Designing a nanobody against a TNase-like protein from Nostocales

A phenylalanine on a strand is the landmark of this site, with two helices nearby and a loop carrying three glutamates in a row. The target was a TNase-like domain-containing protein from Nostocales, possibly a single domain of it, and the binder was a nanobody. Every structure and outcome here was computed, and none was measured.

Target: MPLSEDWTVASVADGDTITVKRDGETKKIRFCGIDAVEKQQKLGPQAKTYLQSLIDKGDGTVMVIPIEQDKYGRTVAEVFVKPRPGTPGYRSEEEIFLNGDMVRAGFARHYTRYSNNCPNKVVIEQSEQMAIASKAGVWNDPNAVPPWEFRKQKR

Starting nanobody: QVQLVETGGGLVQAGGSLRLSCATSGFDILLYRVGWYRQAPGKERELVASIYLSGRLSYADSVKGRFTISRDNAKNTISLEMNSLKPDDTAVYYCNIRDPYVPGDTNWGQGTQVTVSS

Here is the predicted structure of the unmutated complex.
């Protein structure tokens, strides 16, 4: 299953949602299988900033593998960045899996309810185990609640 | 902790084929990029083939069209199918999984010897 498509990031909405553009076409991308902290949660701004920093490593270009459309018209996708040559910590042919890295860094959780169609679900799950073990992001906060629970409380 | 075990090496005649296998353990967190490397006596270790989570494949020019890398996530194995082998392919072959979050590249196995006789 081939088929990454290169897009330019126009904006980062939050830790799991971006807008991309190519040749006059615009798409809203929702990251498959993860749920990032909400903007109003403690780490919301940091999640957005961290995602932007990953995108910047590839000069704003991402590779998108579309999975499906959701009911809000967003493209649910797995998203990757090729870091620029010479980027510290990366070899010249590496790719960053943004969905997994947001979870590994503790700015998103594996969204098991909606991850069945994500080709790299296993990597997302493993990234969460790493985040838990290293107490990354939300896992360093005993009072943190999942974003889906936070959204219920805001009703 | 990831452990890597390479198997499938051996002695083969030029023009022959081998299939190398790399078993991984300790969760699949390190499958962001998987590569096969080789090191001939007196030479530096060189990248031969890579497979990425995006599905992208990359090969050294010296092996294109002859070698195929593949991955089976259900079995936590990574394979290198080597066809049309040449004496210059003689080397110890290593698999490696790059963890972008850990400094250095410490996930090397023992390797498996491939010897191609003329």
């Amino acid at each position: 299953m081939p088929l990454s498509e290169d897009w330019t990031v126009a904006s980062v909405a939050d830790g799991d949602t971006i807008t991309v553009k190519r040749d006059g076409e615009t798409k809203k991308i929702r990251f498959c299988g993860i749920d990032a902290v909400e903007k109003q949660q403690k780490l919301g701004p940091q999640a957005k900033t961290y995602l932007q920093s990953l995108i910047d490593k590839g000069d704003g270009t991402v590779m998108v593998i579309p999975i499906e459309q959701d009911k809000y018209g967003r493209t649910v996708a797995e998203v990757f960045v090729k870091p620029r040559p010479g980027t510290p910590g990366y070899r010249s042919e590496e790719e960053i899996f943004l969905n997994g890295d947001m979870v590994r860094a503790g700015f998103a959780r594996h969204y098991t309810r909606y991850s069945n169609n994500c080709p790299n679900k296993v990597v997302i799950e493993q990234s969460e185990q790493m985040a838990i073990a290293s107490k990354a992001g939300v896992w360093n906060d005993p009072n943190a609640v999942p974003p889906w629970e936070f959204r219920k409380q805001k009703r | 902790q990831v452990q890597l075990v390479e198997t499938g090496g051996g002695l083969v005649q030029a023009g022959g084929s081998l299939r190398l296998s790399c078993a991984t353990s300790g969760f699949d967190i390190l499958l962001y990029r998987v590569g096969w490397y080789r090191q001939a006596p007196g030479k530096e270790r060189e990248l031969v083939a890579s497979i990425y989570l995006s599905g992208r494949l990359s090969y050294a020019d010296s092996v294109k069209g002859r070698f195929t890398i593949s991955r089976d996530n259900a079995k936590n194995t990574i394979s290198l199918e080597m066809n049309s082998l040449k004496p210059d392919d003689t080397a110890v072959y290593y698999c490696n999984i790059r963890d972008p979050y850990v400094p250095g590249d410490t996930n090397w196995g023992q390797g498996t010897q491939v010897t191609v006789s003329s």

Numbering runs sequentially along each chain, without an antibody scheme. In the starting model, the nanobody's CDR1 lay against the target helix bearing Val122, Val123 and Gln126. CDR2 covered the target's Phe80 and the glutamates Glu93 to Glu95, while CDR3 reached target residues Gly89 to Arg91, Asp101 and Arg104. Each step mutated the nanobody and was compared with the best design so far.

Step 1. Arg33Glu + Tyr52Lys, in CDR1 and CDR2, was computed to be unfavorable. The binder's Arg33 had packed on target Glu94, close to the like-charged Arg91, whereas glutamate found no steady partner. Lys52 kept the tyrosine's hydrogen bond to the target's Glu93 backbone but lost Glu94. The pose shifted, pulling binder Leu53 off target Phe80, Phe97 and Asn120. Neither mutation could be blamed alone, and both were dropped.

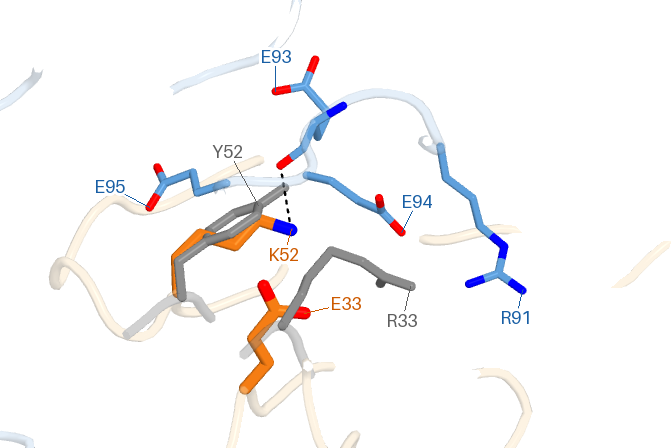
Arg33Glu + Tyr52Lys near target Arg91 and Glu93 to Glu95, with old side chains gray, new ones orange and target residues blue. The close-ups each come from a single predicted structure, whose polar contacts are dashed; only those that persist from model to model count as bonds in the text.

Step 2. Leu30Arg, in CDR1, was computed to be strongly favorable. Leucine had made no steady contact, but arginine packed on target Val122, presumably through its long aliphatic stem. The pose shifted, bringing binder Leu31 onto target Val122, Val123 and Gln126. This new seating may have mattered as much as the arginine's own contact. The mutant became the best design so far.

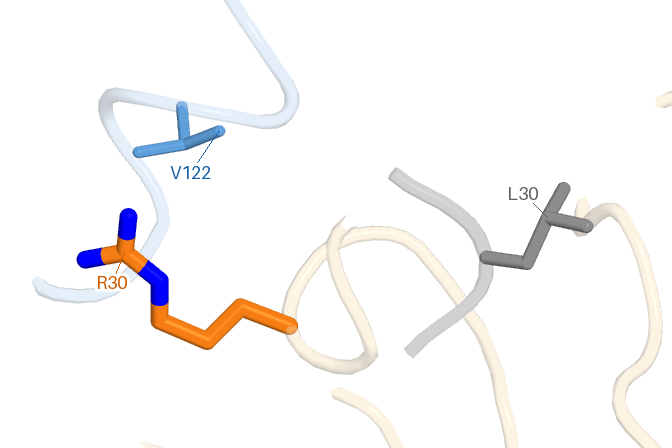
Leu30Arg beside target Val122, with the old binder laid onto the new pose.

Step 3. Ser58Tyr, in CDR2, came out neutral in the calculation. Tyrosine reached target Glu93 where serine had no steady partner, while binder Tyr101 lost target Met130. The added contact brought no net benefit, and serine stayed.

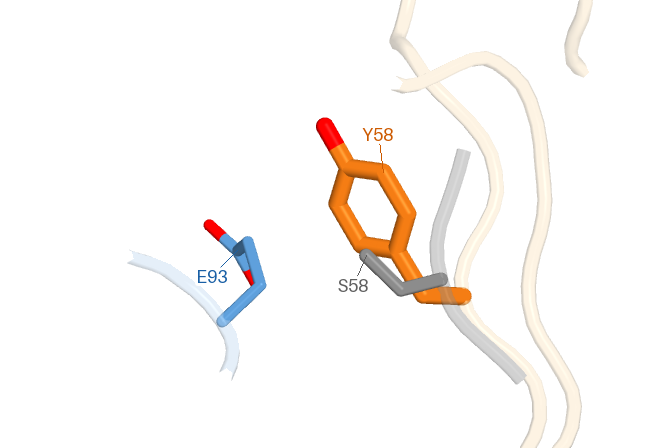
Ser58Tyr beside target Glu93.

Step 4. For Tyr101Leu, in CDR3, the computed effect was also neutral. Tyrosine had packed on target Gly100, Asp101, Arg104 and Met130 and hydrogen-bonded to Ser127. Leucine only packed on Ser127 and Met130, suggesting that the ring's wider reach contributed little. It was not kept.

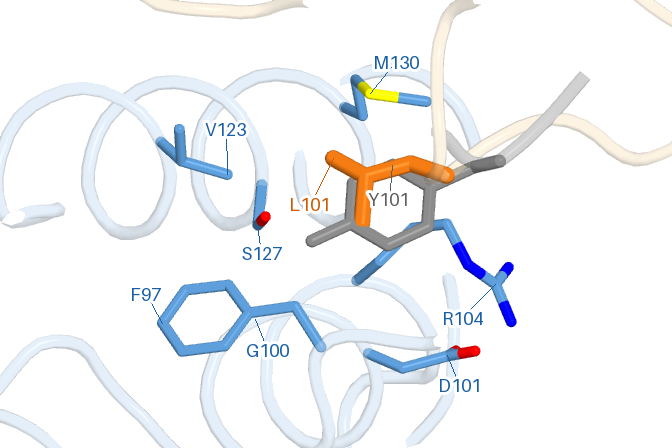
Tyr101Leu among target Asp101, Arg104, Ser127 and Met130.

Step 5. Arg98Gln, in CDR3, made no appreciable computed difference. Arginine had formed a salt bridge with target Glu94 while sitting near target Arg91, and glutamine only grazed them. Attraction and repulsion may have disappeared together. Arginine stayed.

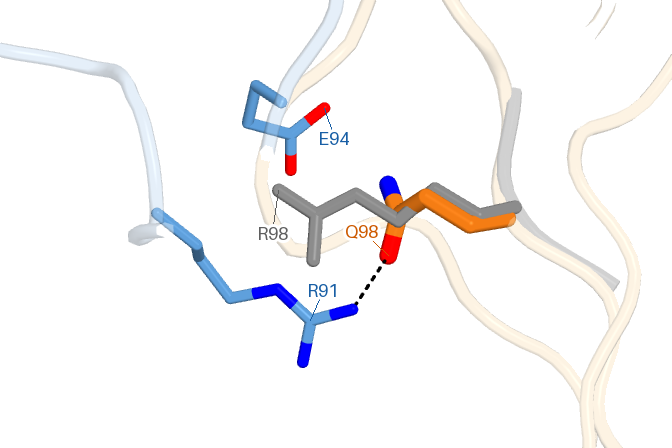
Arg98Gln near target Arg91 and Glu94.

Step 6. Leu53Val, in CDR2, was computed to be neutral. Leucine had packed on the target's hydrophobic Phe80, Phe97 and Val123. The shorter valine lost that packing but kept the backbone hydrogen bond to target Asn120, so a full-length side chain seemed dispensable. Leucine was retained.

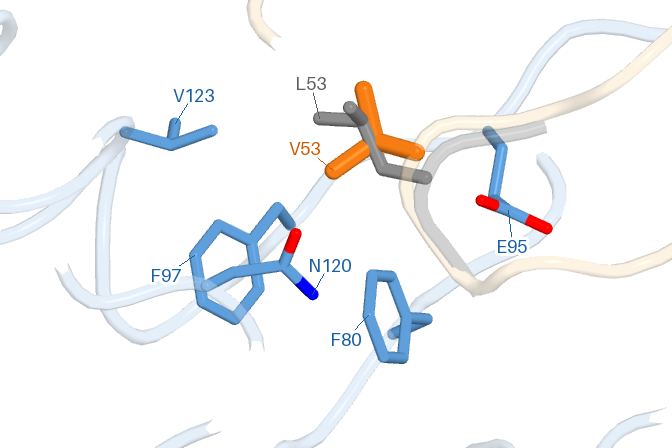
Leu53Val near target Phe80, Phe97, Asn120 and Val123.

Step 7. Leu53Gln was computed to be strongly unfavorable. No reliable pose emerged, leaving no new contacts to examine. A polar amide plausibly suited the hydrophobic patch around target Phe80 poorly, and it was discarded.

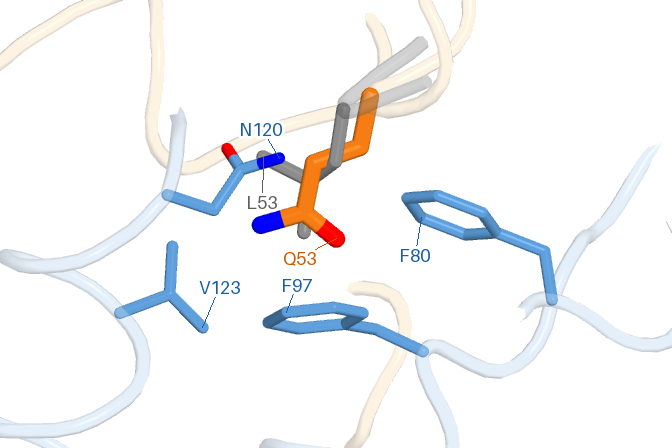
Leu53Gln with target Phe80, Phe97, Asn120 and Val123.

Step 8. Leu53Met, too, proved strongly unfavorable in the calculation, and was dropped. The complex could not be modelled with confidence, although methionine is hydrophobic. Taken with valine and glutamine, this suggested a preference for a compact, branched hydrocarbon over a longer, flexible chain.

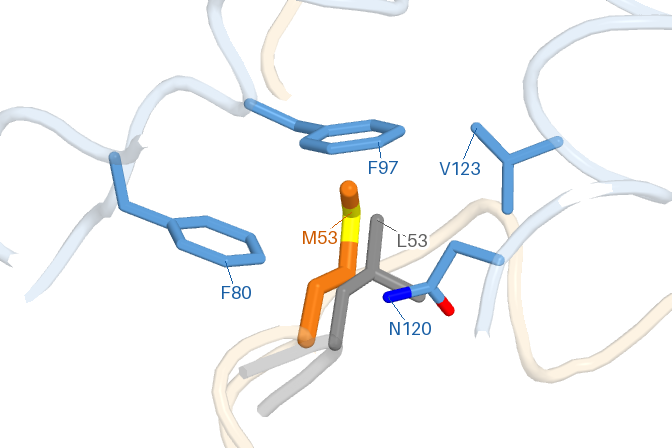
Leu53Met with target Phe80, Phe97, Asn120 and Val123.

Step 9. Ser54Thr, in CDR2, was computed to be highly unfavorable. Serine had packed on target Phe80 and hydrogen-bonded to Glu95. Threonine retains a hydroxyl, yet gave no dependable pose, perhaps because its extra methyl group had no room. Serine stayed.

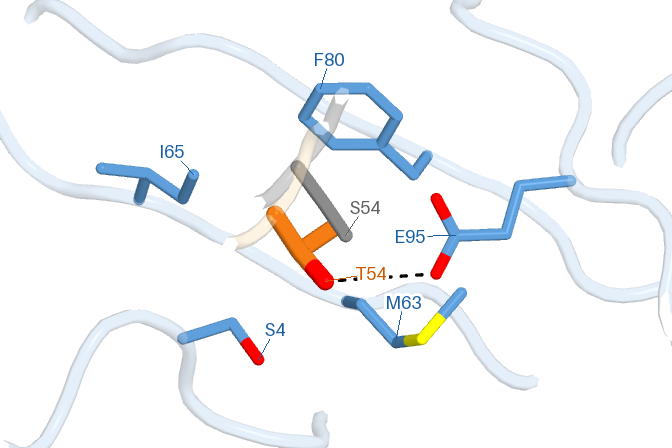
Ser54Thr with target Ile65, Phe80 and Glu95.

Step 10. Arg30Lys + Tyr101Lys, in CDR1 and CDR3, had a large unfavorable computed effect. Lys30 still packed on target Val122, but Lys101 kept only the like-charged target Arg104 from the tyrosine's partners. Binder Leu53 also lost target Phe97. The cost could not be divided between the lysines, and neither was kept.

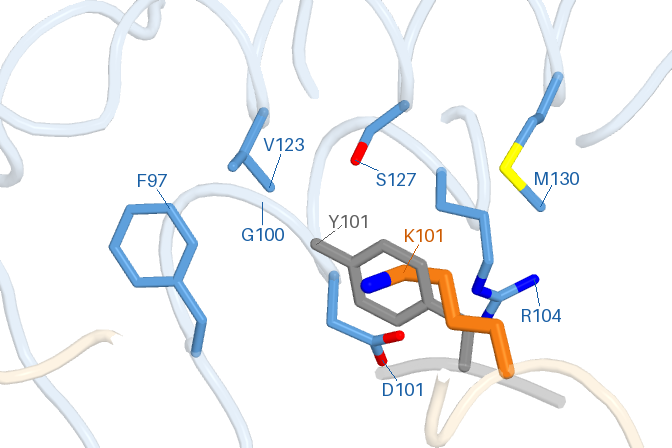
Tyr101Lys, from the pair, near target Asp101, Arg104 and Ser127.

Step 11. Asp99His, in CDR3, was computed to be favorable. Aspartate had lacked a steady partner, and histidine merely brushed target Gln126 and Met130. Elsewhere, binder Leu53 regained packing on target Asn120, and binder Tyr101 traded target Met130 for Phe97 and Val123. The gain may therefore have been indirect, or come from removing an unpaired charge. This became the best design so far.

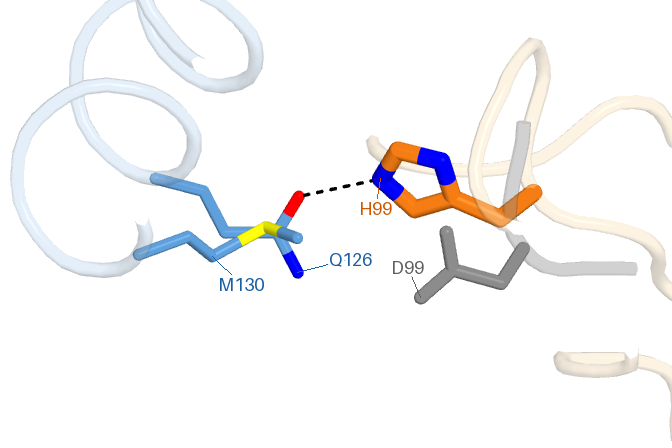
Asp99His beside target Gln126 and Met130.

Step 12. Leu53Val, now alongside His99, again registered as neutral in the calculation. Valine kept the packing on target Phe80 and Asn120 and the backbone hydrogen bond, giving up only Val123. The smaller branched residue was tolerated but not adopted.

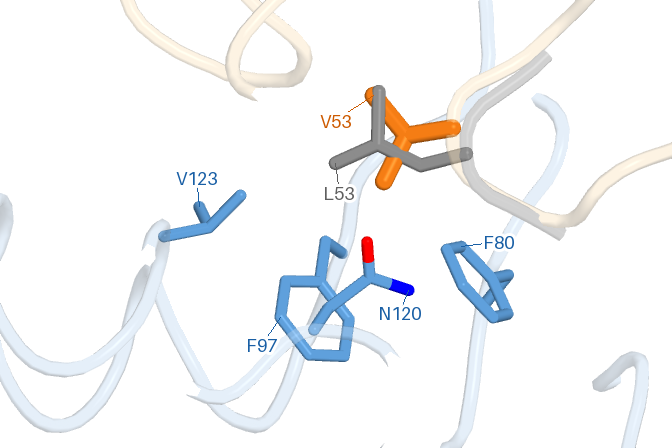
Leu53Val with target Phe80, Phe97, Asn120 and Val123.

Step 13. Ser54Tyr + Pro103Ser, in CDR2 and CDR3, was computed to be strongly unfavorable. Tyr54 packed on target Ile65, Phe80 and Glu95 but lost the serine's hydrogen bond, and neighboring binder Leu53 lost its backbone bond to target Asn120. Ser103 packed on target Gly89 and Tyr90, where proline had only skimmed Gly89. Crowding at position 54 would fit step 9, though either mutation could have contributed. Both were discarded.

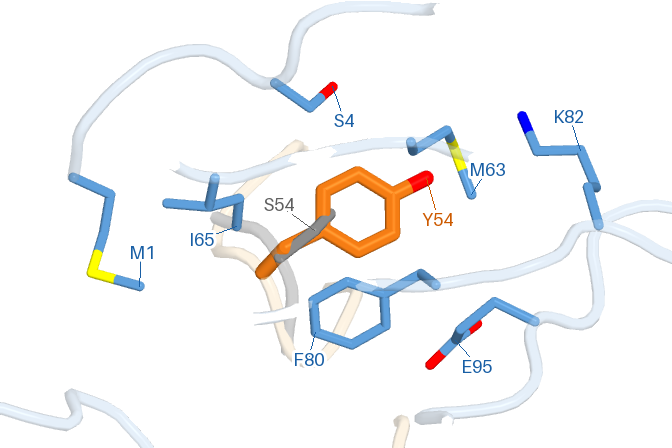
Ser54Tyr, from the pair, near target Ile65, Phe80 and Glu95.

Step 14. With Arg30Tyr + Leu31Phe, both in CDR1, the computed result was sharply unfavorable. Tyr30 left target Val122 for Val123 and Gln126, while Phe31 kept only Gln126. Neither now touched Val122, and binder Tyr101 lost its hydrogen bond to target Ser127. Together, the rings apparently fitted the helix less well than the aliphatic chains, and they were dropped.

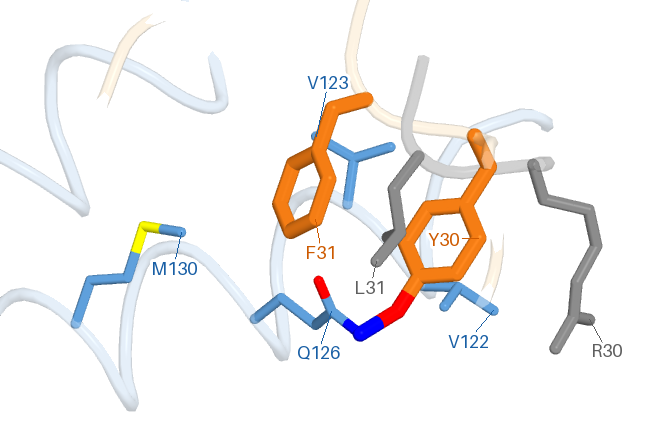
Arg30Tyr + Leu31Phe against target Val122, Val123, Gln126 and Met130.

Step 15. Tyr101Arg was computed to be neutral. Arginine gained a salt bridge to target Asp101 and packing on Tyr90, but lay near the like-charged Arg104 and gave up the tyrosine's hydrogen bonds to Gly100 and Ser127. These effects may have balanced, and tyrosine stayed.

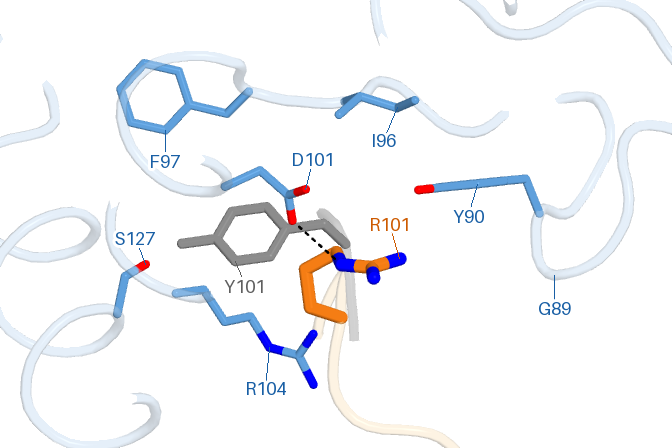
Tyr101Arg among target Tyr90, Asp101 and Arg104.

Step 16. Arg56Asn, in CDR2, left the computed standing unchanged. A salt bridge with target Glu95 became a hydrogen bond, and the close approach to target Lys82 disappeared. Weaker attraction was plausibly offset by less repulsion. Arginine was retained.

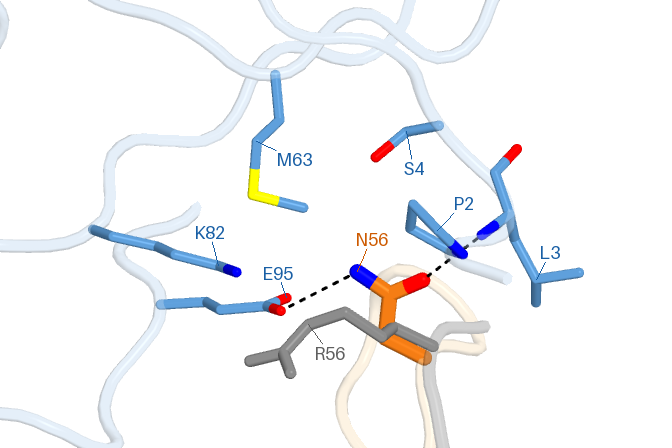
Arg56Asn near target Lys82 and Glu95.

Step 17. Ser58Tyr + Tyr101Asn, in CDR2 and CDR3, was computed to be favorable. Tyr58 again packed on target Glu93. Asn101 exchanged the ring's broad contacts for a hydrogen bond to the target's Phe97 backbone, keeping the packing on target Asp101, and binder Arg98 bonded to the backbone of target Gly89. Ser58Tyr alone had been neutral on an earlier design, which hinted at a role for asparagine, but asparagine was never tested alone. Both were carried forward.

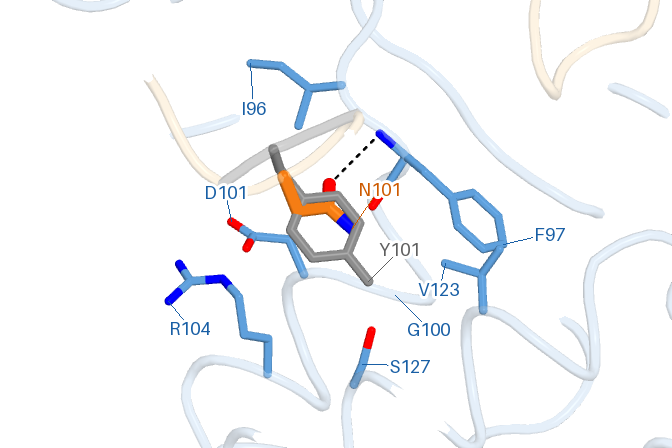
Tyr101Asn, from the pair, near target Phe97 and Asp101.

Step 18. Pro103Thr, in CDR3, was computed to be unfavorable. Threonine kept the proline's packing on target Gly89 and added Tyr90, so the contacts did not explain the loss. Proline's rigidity may have helped shape the loop, and it stayed.

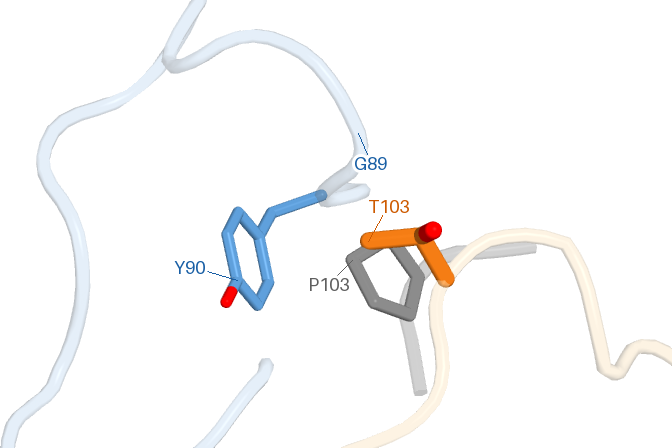
Pro103Thr beside target Gly89 and Tyr90.

The best design overall came from step 17 and carried Leu30Arg + Ser58Tyr + Asp99His + Tyr101Asn. It was computed to be far more favorable than the start, with a confidently predicted interface.

Final nanobody: QVQLVETGGGLVQAGGSLRLSCATSGFDIRLYRVGWYRQAPGKERELVASIYLSGRLYYADSVKGRFTISRDNAKNTISLEMNSLKPDDTAVYYCNIRHPNVPGDTNWGQGTQVTVSS

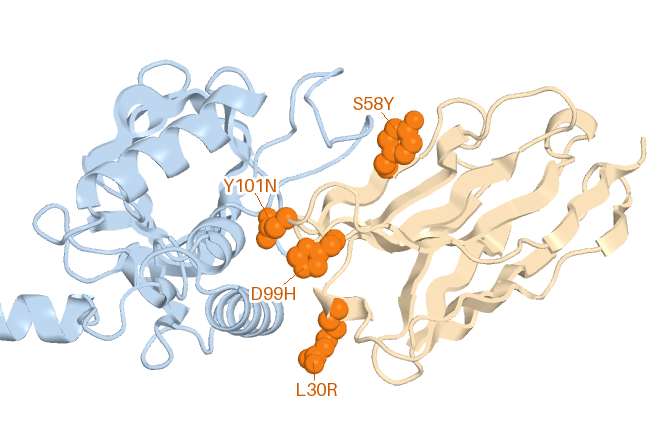
The final complex, with the target pale blue, the binder pale orange and side chains that differ from the start as orange spheres.

For this target, the predictions favored binder Arg30 and Leu31 against the helix at target Val122, with His99 hydrogen-bonded to target Gln126. At target Phe80, they favored leucine or valine at binder position 53, its backbone bonded to target Asn120, followed by a small serine at 54 bonded to target Glu95. Binder Tyr52 and Tyr58 lay along the acidic loop, where the salt bridges of binder Arg56 and Arg98 each appeared replaceable by a neutral amide. Binder position 101 accepted varied side chains, with asparagine favored in combination with Tyr58, while position 103 preferred proline.

The predictions argued against glutamine or methionine at binder position 53, extra bulk at 54, threonine at 103, and aromatic rings at 30 and 31 together. They also disfavored the pairs Arg33Glu + Tyr52Lys and Arg30Lys + Tyr101Lys. Above all, they favored a good fit at the target's Val122 and Phe80 over simply adding contacts.